# Mutational analysis of a minibinder against an Amphi-Trp domain-containing protein

The target was an Amphi-Trp domain-containing protein from the Asgard group.

Target sequence: MDIDQFEFEEELTQNALADLLEKVADEIRKGESLELPMPSLREGVITLPLNEPIETGIEVKLRKSKIRLNIALGWTRFDFAEVGD

Starting binder sequence: MATTYFFTLTVYIDVLDDDDDDDDDDETWRARIPADDDDDDGGSSWADKFTDALRQAKDFIEDKIRRKLS

Here is the predicted structure of the unmutated complex.
């Protein structure tokens, strides 16, 4: 049983956020993989293999003069089922 | 083998720089799309529901920003 967790937390401009959300939506519609910003990696991005079903939570919280958008995605991927043993 | 992936994206957006109007309480908008998709119209995919939820979140944010700036 393996669990991989990835977290991206950043302050973005509205335009940068819109670009990110648009990219995520496009990649999800294609159904291949999801490329996400991950500054801790050398390439600055991580590519995750998508697999339905995907559990999704979206939360917008307003505090004073800041807006926090939180998106949580969760899914399980079987890379390969060994059929023979 | 099975691997469970969790990804959390948290983004902060500054709405106002010098407005000291501190009367706003916490306002929270939430949407949840369960892993086992419901069948309310059979034509909606997970991607469509996700995109619609993002649009609703955007409208919520814009309404609050507009109210603060007016």
């Amino acid at each position: 049983m393996d669990i991989d967790q990835f977290e991206f937390e950043e302050e973005l401009t509205q335009n940068a956020l819109a670009d990110l959300l648009e990219k995520v939506a496009d990649e999800i519609r294609k159904g291949e993989s999801l490329e996400l910003p991950m500054p801790s990696l050398r390439e600055g991005v991580i590519t995750l293999p998508l697999n339905e079903p995907i559990e999704t939570g979206i939360e917008v919280k307003l505090r004073k003069s800041k807006i926090r958008l939180n998106i949580a995605l969760g899914w399980t991927r079987f890379d390969f089922a060994e059929v023979g043993d | 083998m099975a691997t469970t992936y969790f990804f959390t994206l948290t983004v902060y957006i500054d709405v106002l720089d010098d407005d000291d109007d501190d009367d706003d309480d916490d306002e929270t908008w939430r949407a949840r799309i369960p892993a086992d998709d419901d069948d309310d119209d059979g034509g909606s995919s997970w991607a469509d529901k996700f995109t619609d939820a993002l649009r609703q979140a955007k409208d919520f944010i814009e309404d609050k920003i507009r109210r603060k700036l007016s």

All structures and effects on binding were computed, not measured.

## 1. F7V/E27Y/A47E/I61F

The modelled interface after F7V, E27Y, A47E and I61F was less stable than that of the starting design, which was retained. The smaller Val7 reached target Trp75 but lost target Phe8, and Glu47 lay near the like-charged target Glu52. Either could have offset the contact Phe61 gained with target Leu69.

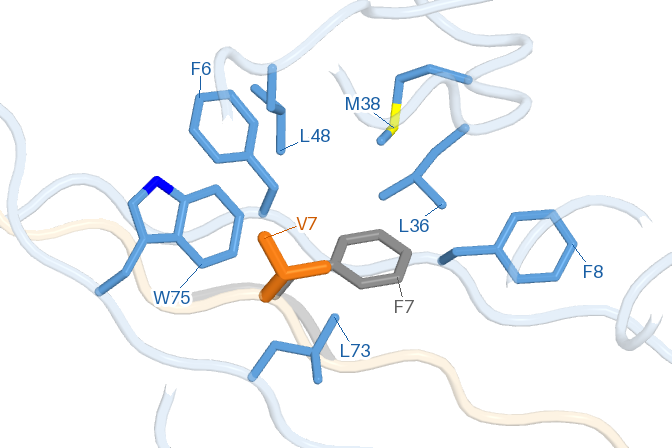
F7V near target Phe6, Phe8, Leu36 and Trp75, with the old side chain gray, the new one orange and target residues blue. Throughout, dashed lines are the polar contacts of just the one model drawn; the text follows the consensus of the predictions, so the two can differ.

## 2. L9Y/I13A/D14S/D36N

The L9Y/I13A/D14S/D36N mutant was predicted to lose affinity and was discarded. It could not be placed reliably on the target. Leu9 had nestled against target Phe8, Leu20 and Ile71, a nonpolar site perhaps unsuited to tyrosine. The mutations also removed side chains that had touched target Leu17 (Ile13) and paired with target Lys66 (Asp14).

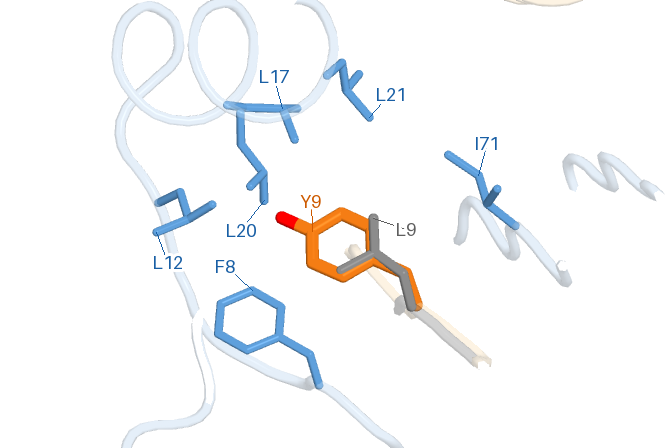
L9Y near target Phe8, Leu20 and Ile71.

## 3. T4W/A35R

With T4W and A35R, predicted binding ended up worse, and neither was kept. Trp4 touched more of the target but gave up the hydrogen bond from Thr4 to target Thr76. Position 35 lost contact with target Glu55, as did binder Arg32, formerly its salt-bridge partner. These losses may have outweighed the added packing.

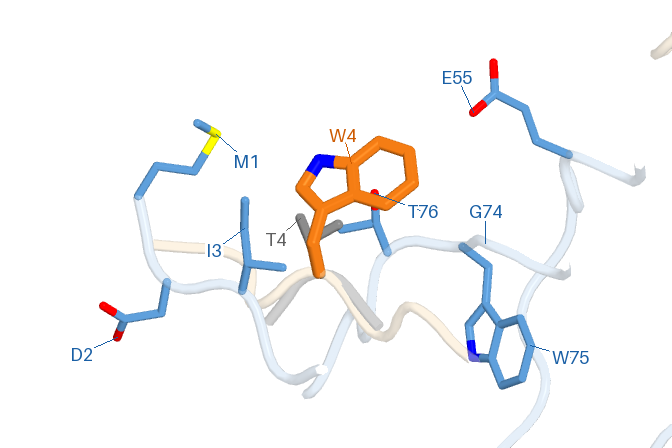
T4W near target Met1, Ile3, Trp75 and Thr76.

## 4. F6W/E27N

Once F6W and E27N were introduced, binding was expected to stay level with the starting design, which remained the best design so far. Trp6 exchanged target Ile3 for Leu73. Both positions kept their backbone hydrogen bonds to the target, which may explain the tolerance.

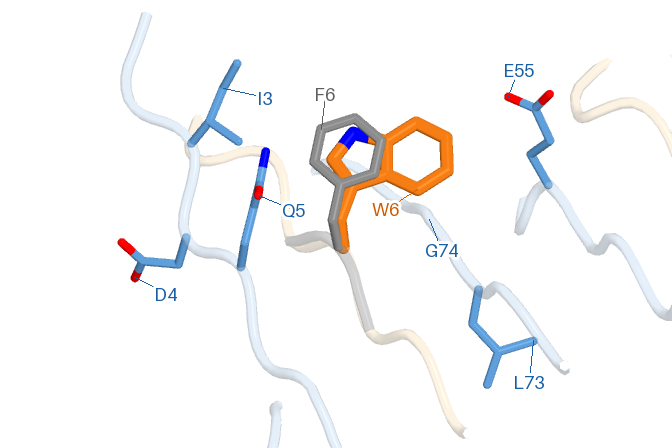
F6W near target Ile3, Gln5 and Leu73.

## 5. D14K/W46Y

After D14K and W46Y, the interface was predicted to be more stable, and both were carried forward. Lys14 forfeited a salt bridge to target Lys66 but removed a negative charge beside target Glu11, plausibly a favorable trade. Tyr46 preserved the tryptophan's packing and its hydrogen bond to target Thr56, though not the one to the target Ile54 backbone. Neither mutation was tested alone.

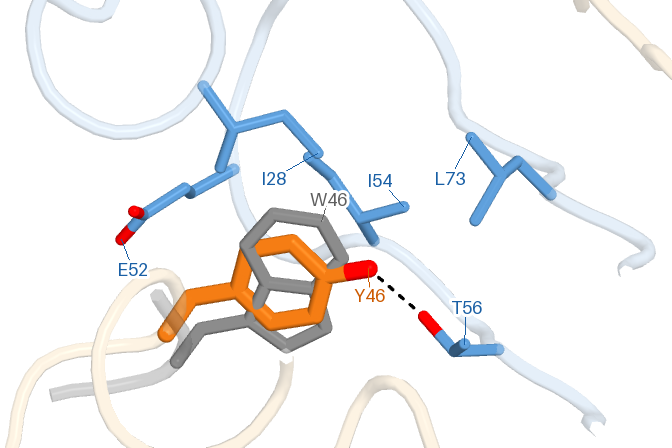
W46Y near target Ile28, Ile54 and Thr56.

## 6. D26N/I33M/I61Y

The D26N/I33M/I61Y mutant showed a large predicted loss of affinity and was dropped. No dependable bound structure emerged. Ile33 had rested on target Thr56, and Ile61 against target Val60 and Ile67. As with mutant 1, an aromatic ring at position 61 may have been too bulky, although other mutations accompanied it both times.

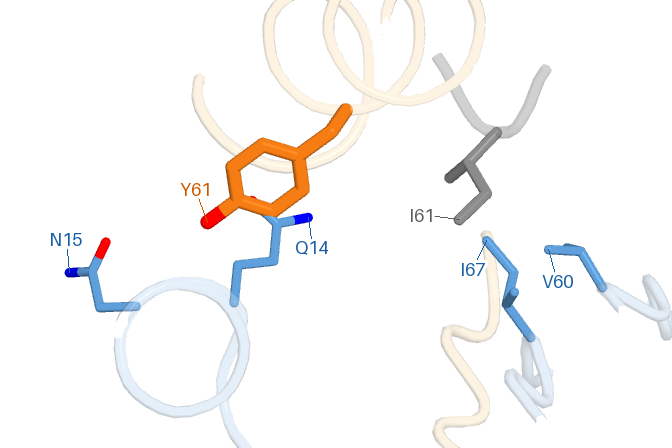
I61Y, overlaid on the earlier design's pose, near target Val60 and Ile67.

## 7. F7N/Y12M

As for F7N and Y12M, computed binding was far worse, and both were rejected. The binding mode was uncertain. Asparagine would put a polar amide among target Phe6, Phe8 and Leu36, where Phe7 had packed, while methionine would probably lose the Tyr12 hydrogen bond to target Glu9.

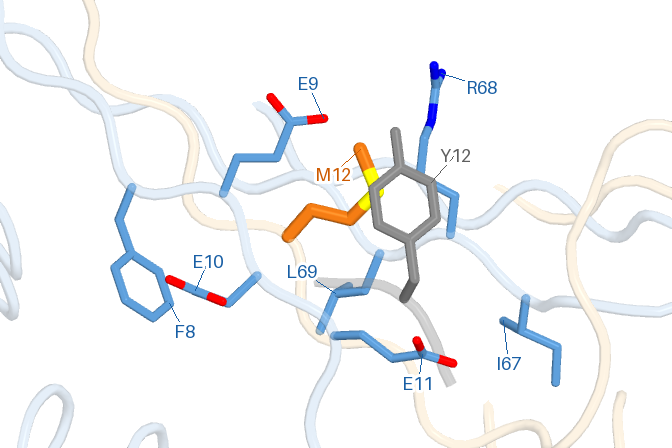
Y12M, overlaid on the earlier design's pose, near target Glu9, Glu11 and Arg68.

## 8. Y46I/F50T

With Y46I and F50T, binding was expected to match the best design so far, which was retained. Both helix positions shed packing: Ile46 touched only target Pro53, while Thr50 kept target Ile28 and Thr56. Thr50 also hydrogen-bonded to target Thr56, as Tyr46 had, which perhaps compensated alongside new contacts from binder Thr51 and Lys58.

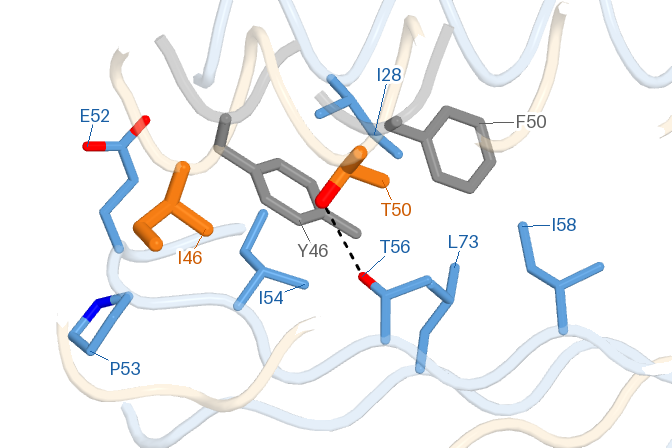
F50T and Y46I near target Ile28, Pro53 and Thr56.

## 9. F7L/K58W

The modelled interface after F7L and K58W was more stable, and this mutant became the best design so far. Leu7 lost target Phe8 but gained target Leu48, Leu73 and Trp75, engaging more of this hydrophobic site than valine had. Lys58 had made no lasting contact, whereas Trp58 lay against Gln14, Leu17 and Ala18 of the target helix. Either gain could have been responsible.

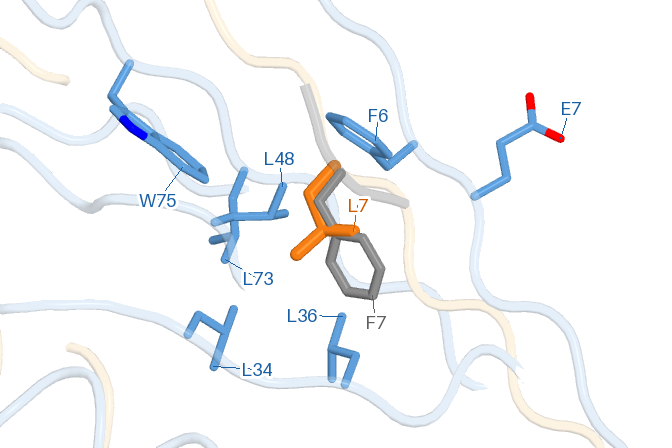
F7L near target Phe6, Leu36, Leu48, Leu73 and Trp75.

## 10. M1S/L9I/K14P/R32Y

The M1S/L9I/K14P/R32Y mutant was predicted to gain affinity and was adopted. Arg32 had by then only grazed target Thr56, whereas Tyr32 packed against and hydrogen-bonded to target Glu55, a possible source of the gain. Ile9 kept target Phe8 and Leu36 but lost packing with target Ile71. Ser1 and Pro14 preserved their predecessors' contacts.

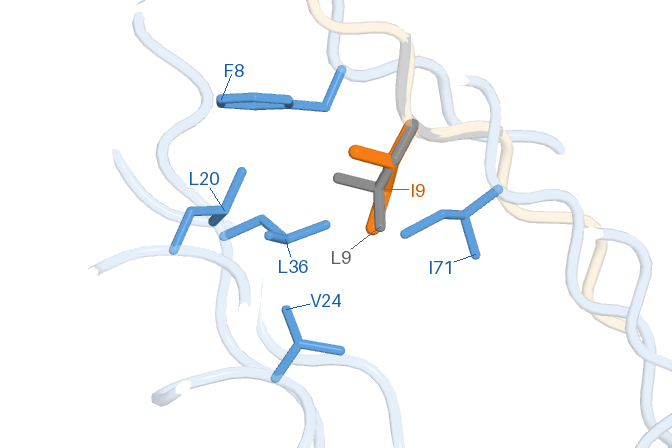
L9I near target Phe8, Leu36 and Ile71.

## 11. P14Y/L16P/K64L

With P14Y, L16P and K64L, predicted binding ended up better, and all three were kept. Tyr14 added target Lys66 to the existing Glu11 contact, and Leu64 touched target Ile67 as well as Leu62, a nonpolar patch that plausibly suited leucine better than lysine. Pro16 only brushed target Ser65 but may have stiffened the binder loop.

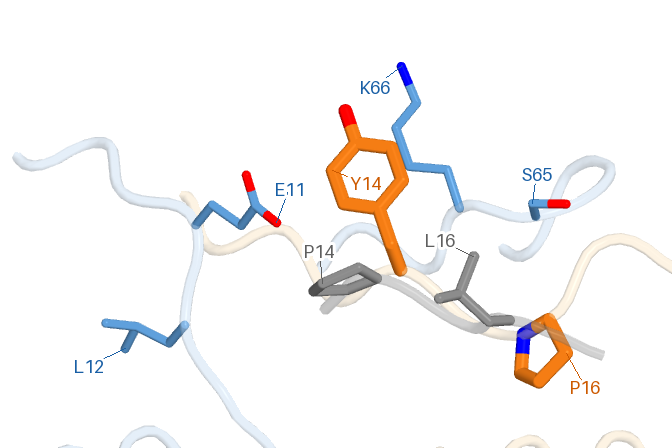
P14Y and L16P near target Glu11, Ser65 and Lys66.

## 12. Y14E/D21I/F50A/W58F

Once Y14E, D21I, F50A and W58F were introduced, binding was expected to fall far below the best design so far, and none was kept. The complex could not be modelled reliably. Glu14 may have restored repulsion with target Glu11, and Phe58 offered a smaller ring. Phe50 had covered target Val24, Ala25, Ile28 and Thr56; alanine removed that bulk without offering the hydrogen bond that threonine had made.

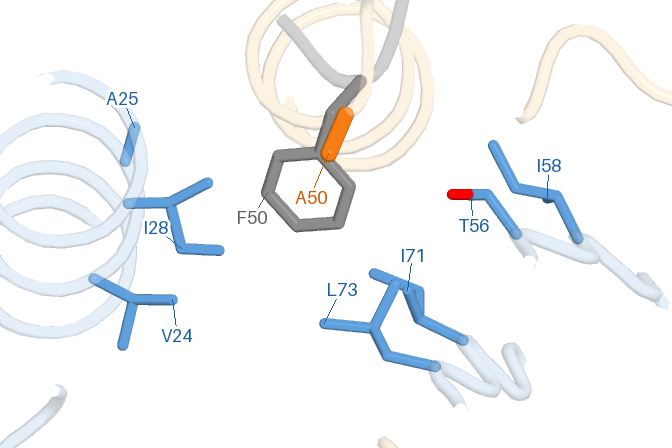
F50A near target Val24, Ala25, Ile28 and Thr56.

## 13. Y5A/E62R

After Y5A and E62R, the interface was predicted to be less stable, and the mutant was set aside. Ala5 still contacted target Trp75 but lost the ring's packing against target Asp4, Pro49 and Arg77. This seemed the likelier cause, since position 62 only skimmed target Gln14 before and after.

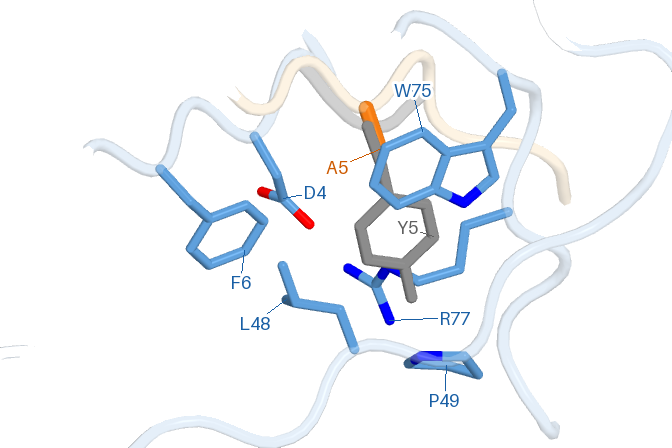
Y5A near target Asp4, Pro49, Trp75 and Arg77.

## 14. Y5Q/D21E/D26N/Y46I

The Y5Q/D21E/D26N/Y46I mutant lost computed affinity and was not kept. Gln5 hydrogen-bonded to target Asp4 but missed target Pro49, and Asn26 lost target Lys61. Ile46 gave up the tyrosine's packing and its hydrogen bond to target Thr56, this time with no Thr50 to supply a replacement. These losses may have added up.

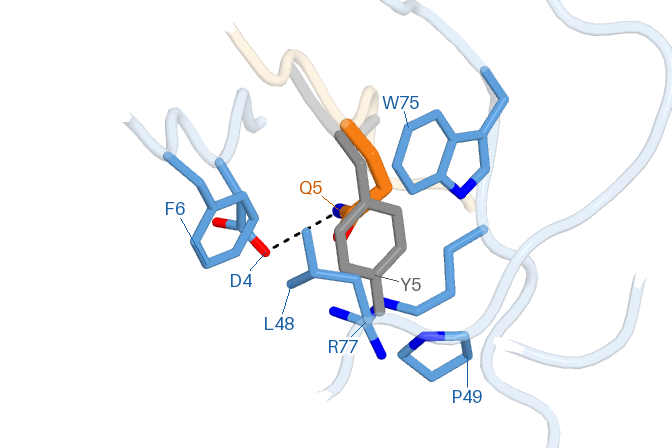
Y5Q near target Asp4, Pro49, Trp75 and Arg77.

## 15. A2M/T8I/V11L/I65P

As for A2M, T8I, V11L and I65P, predicted binding was far worse, and all were discarded. Contacts alone did not explain so large a drop, since Met2, Ile8 and Leu11 all gained packing. Leu11 may have crowded target Phe8, Leu20 and Leu69. Pro65 lost target Gln14 and Ile67 and could have disrupted the binder helix.

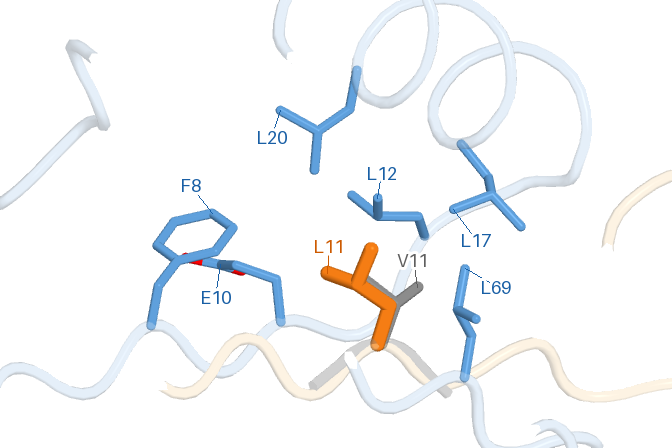
V11L near target Phe8, Leu17, Leu20 and Leu69.

## 16. S1P/T3S/E27L

With S1P, T3S and E27L, binding was expected to decrease relative to the best design so far, which was retained. Ser3 gained a hydrogen bond to target Asp79 but lost packing against target Asp2 and Asp4, suggesting that threonine's methyl group mattered. Pro1 and Leu27 kept their backbone hydrogen bonds.

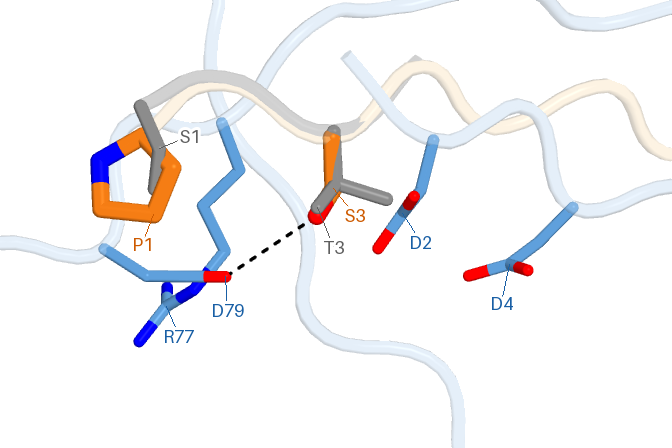
T3S and S1P near target Asp2, Asp4, Arg77 and Asp79.

## Final design and target preferences

The best design overall was mutant 11, predicted to bind far better than the start, with a confidently modelled interface. It carried M1S, F7L, L9I, D14Y, L16P, R32Y, W46Y, K58W and K64L.

Final binder sequence: SATTYFLTITVYIYVPDDDDDDDDDDETWRAYIPADDDDDDGGSSYADKFTDALRQAWDFIEDLIRRKLS

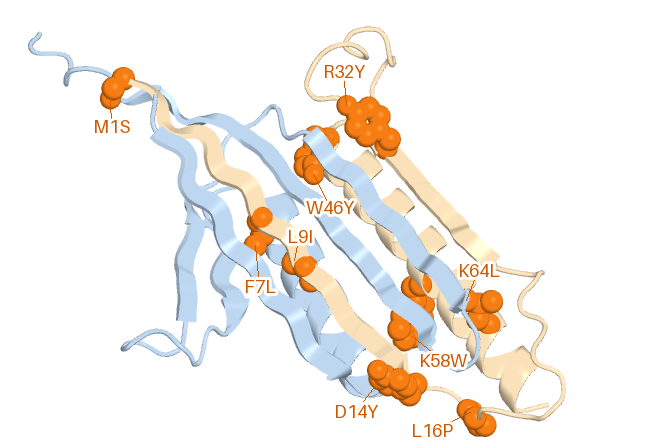
The final complex, with the target pale blue, the binder pale orange and side chains differing from the start as orange spheres.

The predictions favored a binder that extended the target's sheet. Its first strand paired with target Asp2–Leu12 on one side and Ile67–Asp79 on the other, while its second paired with target Thr56–Leu62. Along the first strand, they favored aliphatic Leu7, Ile9, Val11 and Ile13 against the target's hydrophobic residues, with Thr3, Tyr5 and Tyr12 against more polar surroundings. Uncharged Tyr14 and Tyr32 suited target Glu11 and Glu55. On the binder helix, the favored features were a broad Trp58, aliphatic Ile61, Leu64 and Ile65, and a hydrogen bond to target Thr56 from position 46 or 50.

Because mutations always came in groups, individual preferences remained inferences. The predictions argued against short or polar residues at binder position 7, aromatics at 9 or 61, acids at 14 or 47, loss of the Tyr5 ring, alanine at 50 and proline within the helix.